# Swapping side chains on a minibinder for a halobacterial FeoA protein

The surface that the binder covered on its target, a FeoA family protein from Halobacteria, combined hydrophobic strands, the loops beside them and parts of the neighbouring helices. It offered nonpolar side chains to pack against and exposed backbone groups for hydrogen bonding.

Target sequence: MGVTTSARRLSGVNAGQRVRIRTVPDDDVRAHLLRIGLLDGPVTCRSRISNGPVIVERNGTTVALGASVADRITVSSDAD

Starting minibinder, 82 residues: MNNLEGFSDEVKMIIAMRMKLIKKMLKGVKIVDKEKFYEDAAENLLKLLKEKGIEVDEDAFLKHMTKVFKEEIEKLQKENEQ

Computed backbone of the complex, before any changes:
């Protein structure tokens, strides 16, 4: 039949969920997230607004990402 | 916010509510790609107005509201640093 794809967009992550960021198409955003250590391991979605910004947190670093940026970022569950 | 002159009372209320939610969310939080963030905020506000059946000049609205979001959020960010 078909293969169910489990890839999620950061814009679809619920508050409290822990995810790993997999792809960040925007080079400037990717470089920024790398510099502040958000690509080295899982982040927690601290809060979000429907059709609005997403707040993610890792190791005391908390950042806001606009809706379009978050919609283009893919994530995976940290539940290995 | 005195930079909302010219909007109807209904639109002003929608903008104020959305701004309040975003400001609450951003307390103590750094923004990645500030200029895109402000543009996204304006685009999503326009989307909300369209869902409610409210028509505005979209290009003018986006330009104006991006500036309004920038002014208001940068003011908040300065207050957080004090």
């Amino acid at each position: 039949m078909g293969v169910t794809t489990s890839a999620r967009r950061l814009s679809g992550v619920n508050a409290g969920q822990r995810v790993r960021i997999r792809t960040v198409p925007d080079d400037d955003v990717r470089a920024h997230l790398l510099r502040i250590g958000l690509l080295d391991g899982p982040v927690t979605c601290r809060s979000r607004i429907s059709n609005g910004p997403v707040i993610v947190e890792r190791n005391g670093t908390t950042v806001a990402l606009g809706a379009s940026v978050a919609d283009r970022i893919t994530v995976s569950s940290d539940a290995d | 916010m005195n930079n909302l002159e010219g909007f109807s009372d209904e639109v002003k209320m929608i903008i104020a509510m959305r701004m309040k939610l975003i400001k609450k969310m951003l307390k103590g939080v750094k923004i990645v790609d500030k200029e895109k963030f402000y543009e996204d905020a304006a685009e999503n506000l326009l989307k909300l107005l369209k869902e409610k059946g409210i028509e505005v000049d979209e290009d003018a609205f986006l330009k104006h509201m991006t500036k309004v979001f920038k002014e208001e959020i940068e003011k908040l960010q300065k207050e957080n640093e004090q």

All structures and binding outcomes here were predicted from modelled interfaces, and none was measured. Each round tested one swap on the best design so far, called the incumbent.

At the start, the binder's first helix lay against the target stretch from Ser47 to Ile55. The following binder loop paired with the target strand carrying Thr62 and Ala64, and the second helix reached the target's Asn51 and Gly66 to Ser68.

## Round 1: K36L

According to the prediction, K36L made the binder no better or worse at holding the target. Lys36, in the binder's second helix, had only grazed the target's Ser68, Val69 and Arg72. Leucine removed the positive charge and packed against Val69, a reasonable hydrophobic match that brought no clear benefit. The starting design remained the incumbent.

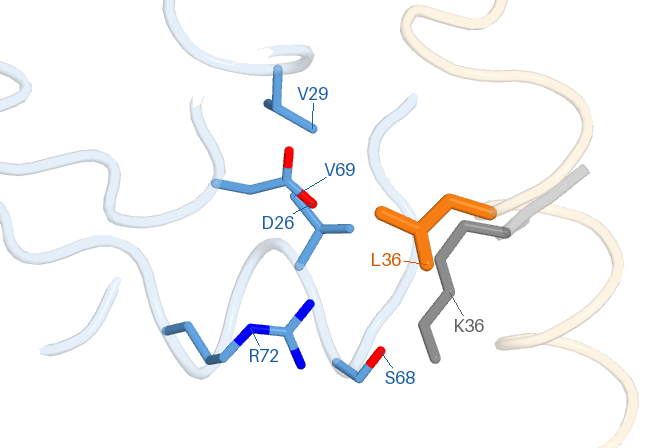
K36L, with the old side chain in gray, the new one in orange, and the target's Asp26, Val29, Ser68, Val69 and Arg72 in blue. In every panel, a dashed line is a polar contact in that particular model; the discussion ignores those that don't recur across predictions.

## Round 2: E71K

With E71K, predicted affinity held. Position 71 lay in the binder's third helix, where neither glutamate nor lysine made lasting contact with the target. The charge reversal was probably too remote to matter, and it was not kept.

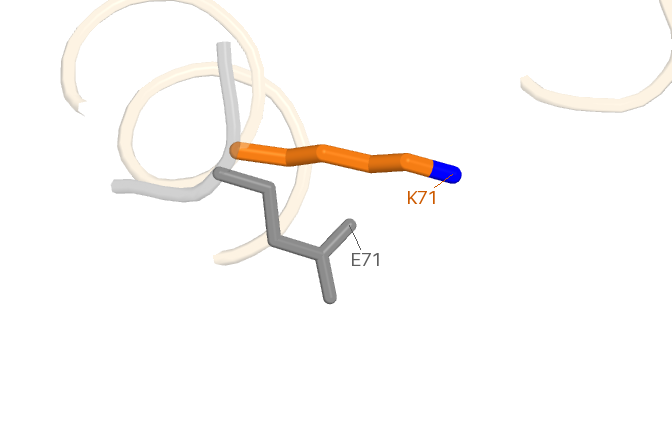
E71K, with no target residue near enough to be drawn.

## Round 3: K30I

The K30I swap was computed to stabilize binding. In the binder's loop, Lys30 had formed backbone-to-backbone hydrogen bonds with the target's Thr62 and Ala64, and isoleucine kept them. Elsewhere, the binder's Met25 lost its packing against the target's Pro53.

These contacts did not explain the gain. One possibility is that isoleucine, which branches close to the backbone and favors extended conformations, steadied the loop in its strand-like pairing. The K30I design became the incumbent.

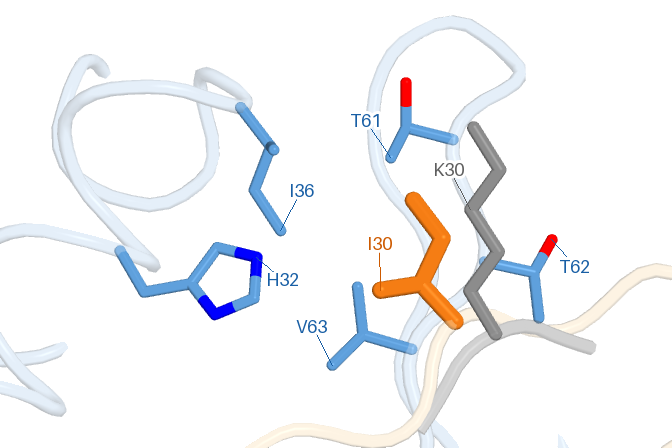
K30I beside the target's His32, Ile36, Thr61, Thr62 and Val63.

## Round 4: D40L

For D40L, the modelled result was a large loss of binding relative to the incumbent. Asp40, in the binder's second helix, had packed against the target's Gly66 and Ser68 while hydrogen bonding to the backbone of Ala67 and Ser68 and to the Ser68 side chain.

The leucine variant could not be placed reliably on the target, so its contacts were unknown. A carboxylate suits the exposed backbone NH groups at the start of a helix, and leucine's inability to accept their hydrogen bonds was a likely cause. Asp40 stayed.

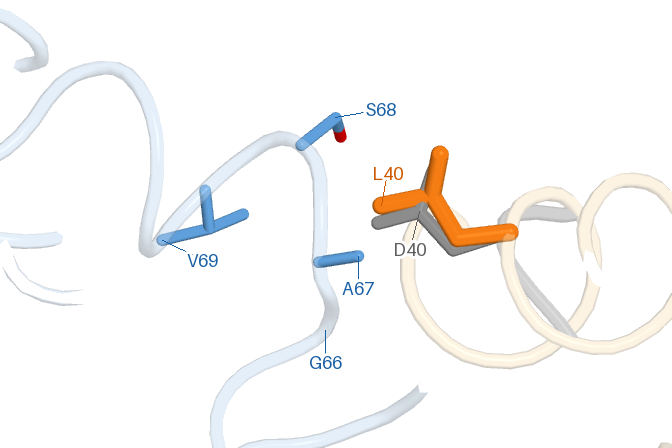
D40L laid onto the earlier design's pose, near the target's Gly66, Ala67, Ser68 and Val69.

## Round 5: I31A

The model suggested that I31A left affinity far lower than before. Ile31, in the binder's loop, had merely brushed the target's His32 and Ala64, and alanine brushed only Ala64.

The larger changes were elsewhere. The binder's Ile30 lost its backbone hydrogen bond to the target's Thr62, and binder Asp40 stopped packing against Gly66. Binder Asp33 moved from near the target's Asp26 to contact Gly66 and Val69, and binder Met25 regained Pro53, but these additions did not compensate. Isoleucine may have supported the shape of the loop. The swap was discarded.

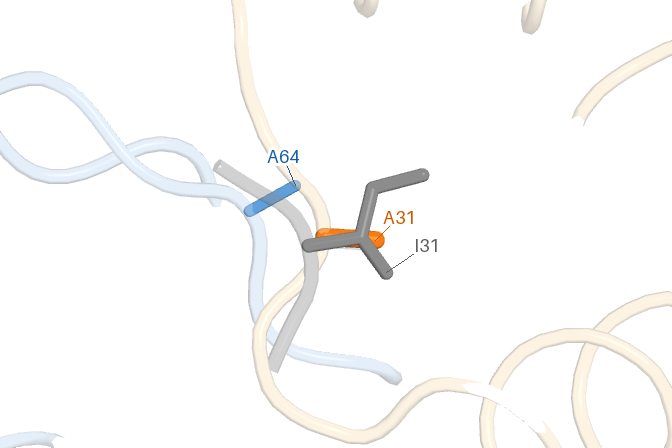
I31A next to the target's Ala64.

## Round 6: D33E

Set against the incumbent, the D33E variant was predicted to bind about equally well. The binder's loop residue Asp33 had sat near the like charge of the target's Asp26. The longer glutamate packed against the target's Asp28 and Val29, trading one acidic neighbour for another. The binder's Ile22 and Met25 also gained packing on target Pro53, and its Lys36 on target Val29, without a net benefit. Asp33 was retained.

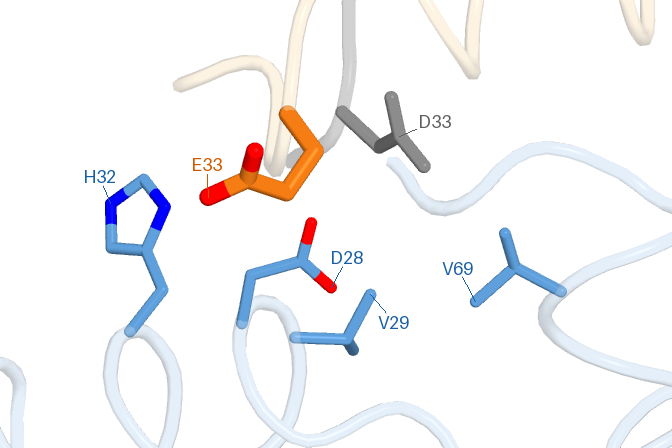
D33E among the target's Asp28, Val29, His32 and Val69.

## Round 7: E51D

By the prediction, E51D left the binder's hold on the target about the same. Glu51, in the binder's second helix, had hydrogen bonded to the target's Asn51. The shorter aspartate made no persistent contact, and the binder's Phe37 lost its packing on target Ala64. That hydrogen bond apparently contributed little, as is common where water competes for polar groups. The incumbent was unchanged.

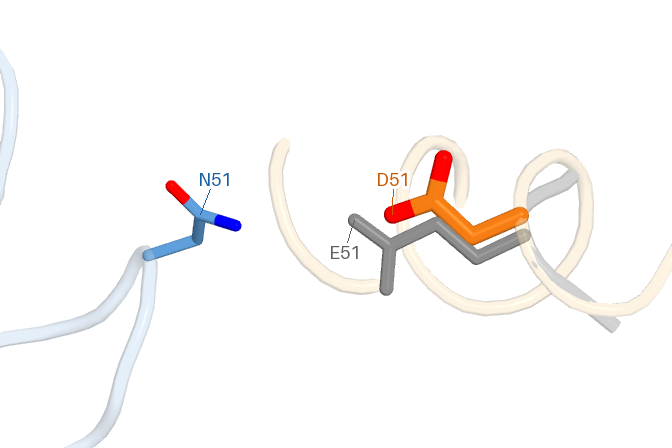
E51D and the target's Asn51.

## Round 8: M25I

Computed affinity held steady after M25I. Met25, in the binder's first helix, had rested on the target's Ser47, Arg48, Ile49 and Ile55. Isoleucine kept Ile49 and Ile55 and added Pro53, but gave up Ser47 and Arg48. The binder's Ile22 gained packing on Ile49, while its Phe37 lost Ala64. This largely hydrophobic patch seemed to accept either nonpolar shape, and methionine stayed.

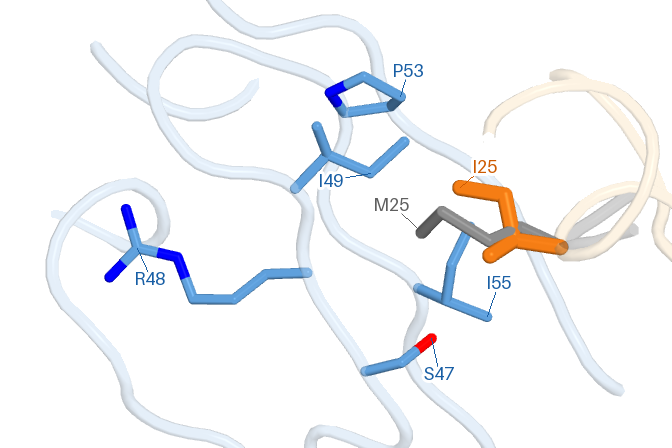
M25I against the target's Ser47, Arg48, Ile49, Pro53 and Ile55.

## Round 9: N44G

In the model, N44G was strongly stabilizing for binding. Asn44, in the binder's second helix, had packed against the target's Asn51 and hydrogen bonded to its backbone. Glycine barely reached that residue, but the binder's Ile22 and Met25 both gained packing on the target's Pro53.

Removing the side chain may have let the binder settle more comfortably against the Asn51 loop, despite glycine's usual cost to helix stability. The Pro53 contacts were probably not the whole explanation, since they had also appeared with D33E. This design, carrying K30I and N44G, became the incumbent.

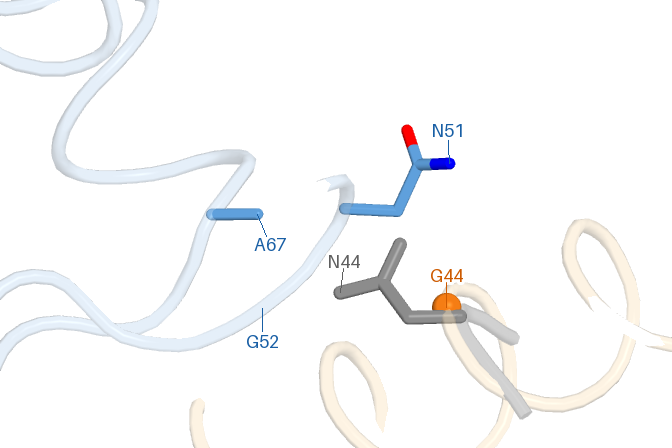
N44G facing the target's Asn51, Gly52 and Ala67.

## Round 10: N3G

For N3G, the calculation gave binding on a par with the incumbent. Position 3 lay in a loop at the binder's N-terminus, and neither residue engaged the target consistently. Any added flexibility there seemed irrelevant to the interface, and the swap was dropped.

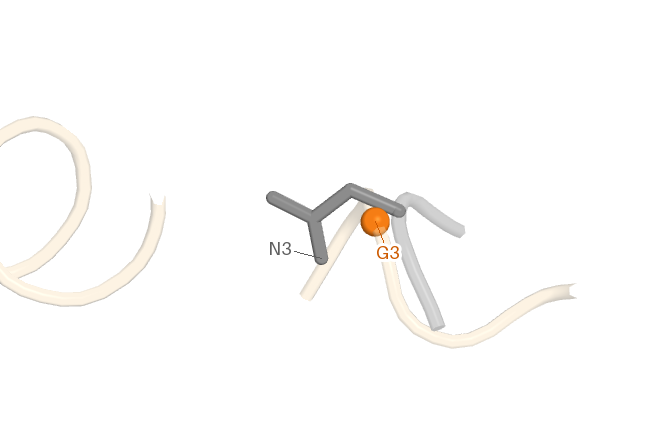
N3G, with no target residue within drawing range.

## Round 11: R18S

The model indicated that R18S left affinity much lower than before. From the binder's first helix, Arg18 had packed against the target's Ile49 and hydrogen bonded to the backbone of Ser50 and Asn51. Serine maintained none of this. The binder's Ile22 and Met25 also lost target Pro53, although its Ile30 gained packing on target Ile36.

Arginine combines a long stem for packing with a tip that donates hydrogen bonds to carbonyls. Serine was presumably too short for either job, and Arg18 was kept.

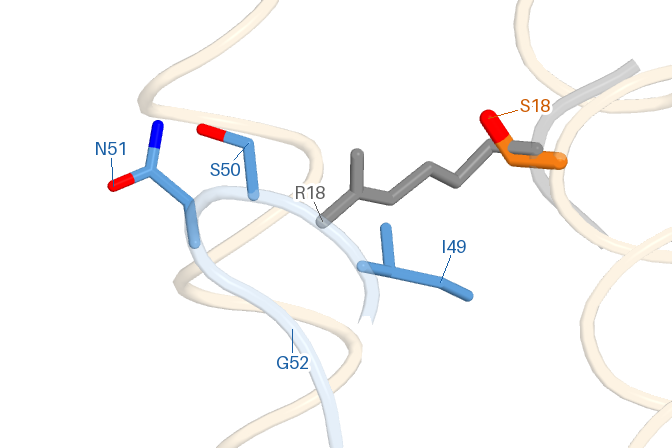
R18S near the target's Ile49, Ser50, Asn51 and Gly52.

## Round 12: D40S

Compared with the incumbent, the D40S variant was predicted to be a weaker binder. Serine preserved Asp40's packing on the target's Gly66 and Ser68 and its hydrogen bond to the Ala67 backbone, but lost the bonds to the backbone and side chain of Ser68. The decline was milder than leucine's had been on the earlier incumbent, consistent with a hydroxyl replacing part of the carboxylate's network. Aspartate remained.

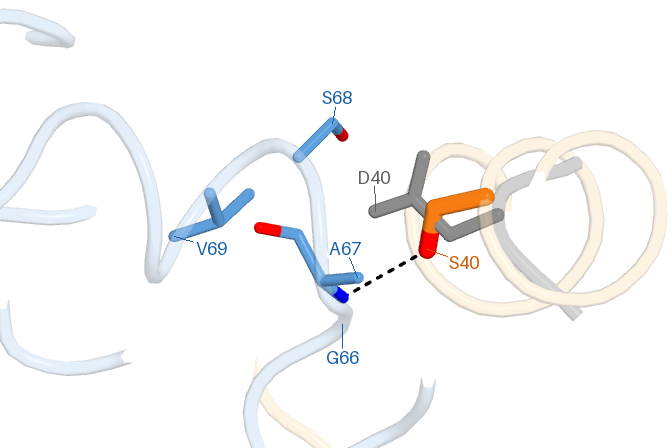
D40S beside the target's Gly66, Ala67, Ser68 and Val69.

## Round 13: E51Q

According to the model, E51Q neither tightened nor loosened the binder's grip appreciably. Glutamine kept glutamate's length without its charge, and the hydrogen bond from binder position 51 to the target's Asn51 faded to a glancing touch. As with E51D, that bond looked dispensable. The incumbent stood.

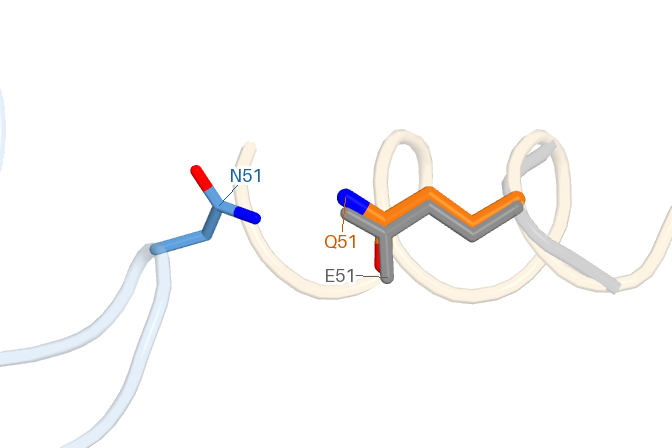
E51Q alongside the target's Asn51.

## Round 14: D33M

Following D33M, expected affinity stayed level. Methionine removed the like-charge pairing between the binder's Asp33 and the target's Asp26 and packed against the target's Asp28 and Val29. Meanwhile, the binder's Lys36 lost its packing on target Val69. With aspartate, glutamate and methionine all performing similarly, charge at this loop position seemed to matter little. The swap was not adopted.

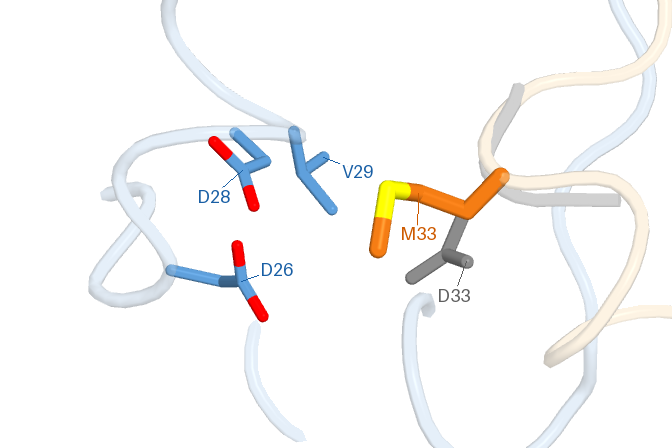
D33M near the target's Asp26, Asp28 and Val29.

## Round 15: K36E

The K36E swap was predicted to be strongly destabilizing for binding. In this incumbent, the binder's Lys36 had packed against the target's Val69. Glutamate kept that contact and formed a salt bridge with the target's Arg72, but it also came near the target's Asp26. Binder Asp33 shifted from Asp26 to pack on Val69, and binder Val29 gained target Ile55.

Because neutral leucine had been tolerated earlier, the added negative charge was a likelier culprit than the missing positive one. Repulsion from Asp26 may have outweighed the salt bridge. Lys36 stayed.

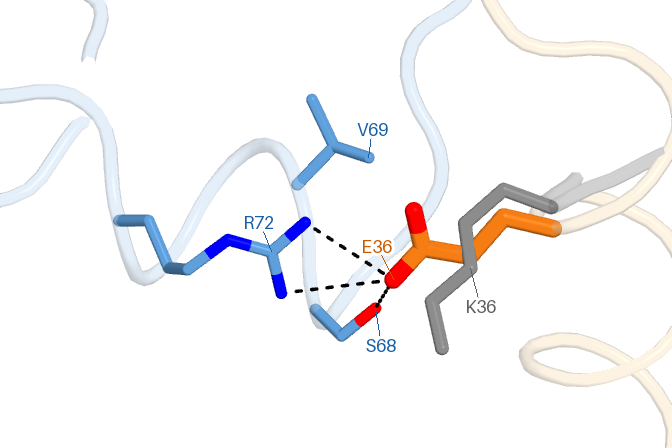
K36E with the target's Ser68, Val69 and Arg72.

## Round 16: I31Y

For I31Y, the computed result was a large loss of binding against the incumbent. Where the binder's Ile31 had only skimmed the target's His32 and Ala64, tyrosine packed against Ala64. The binder's Lys36 also came near the like charge of the target's Arg72.

These contacts did not clearly account for so large a drop. Since both a smaller and a larger residue had fared badly, isoleucine's branched shape may have been what the loop needed. The swap was rejected.

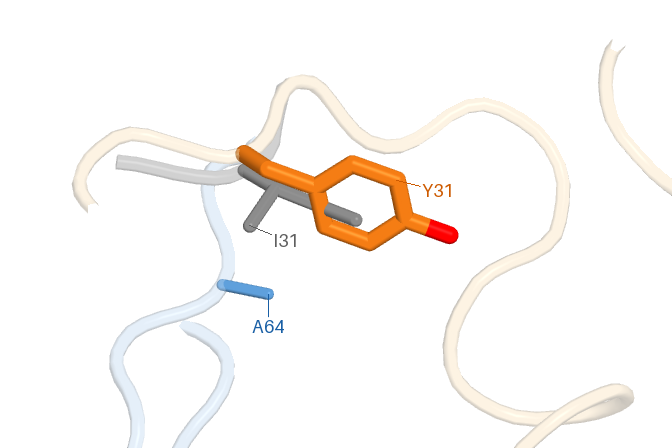
I31Y beside the target's Ala64.

## The resulting design

The best design overall carried K30I and N44G. It was predicted to bind far better than the starting design, and its interface was modelled with confidence.

Final sequence: MNNLEGFSDEVKMIIAMRMKLIKKMLKGVIIVDKEKFYEDAAEGLLKLLKEKGIEVDEDAFLKHMTKVFKEEIEKLQKENEQ

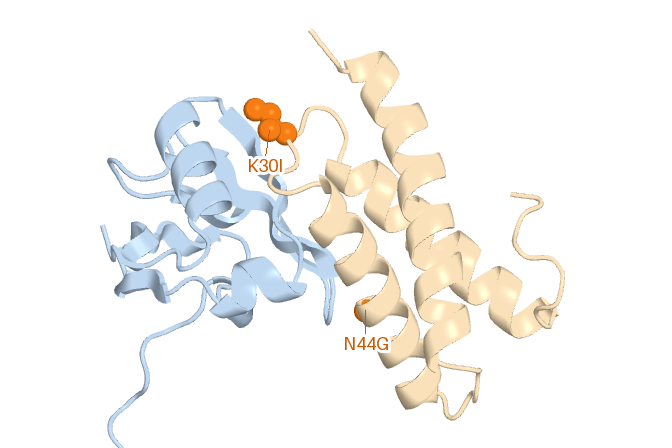
The whole final complex, with the target in pale blue, the binder in pale orange and the side chains that differ from the start as orange spheres.

## What this target wants from a binder

The predictions favored a polar anchor on each of two binder helices: arginine at 18, reaching the backbone of the target's Ser50 and Asn51, and aspartate at 40, bonding to the target's Ala67 and Ser68. They also favored isoleucine at binder positions 30 and 31, in the loop that paired with the target's Thr62 and Ala64, and glycine over asparagine at 44, opposite the target's Asn51.

Nonpolar binder residues filled out the modelled interface. Leu21, Ile22 and Met25 covered the patch around the target's Ile49, Pro53 and Ile55, with isoleucine equally acceptable at 25. The binder's Val29, Val32 and Phe37 packed along the target's Thr62 to Gly66, though those three were never varied.

The predictions argued against serine at either anchor, leucine at 40, alanine or tyrosine at 31, and glutamate at 36. Binder positions 3, 33, 51 and 71 were indifferent to the swaps tried. Throughout, an added contact was no guarantee of better predicted binding, and the backbone-directed anchors and the residues of the pairing loop appeared to matter more.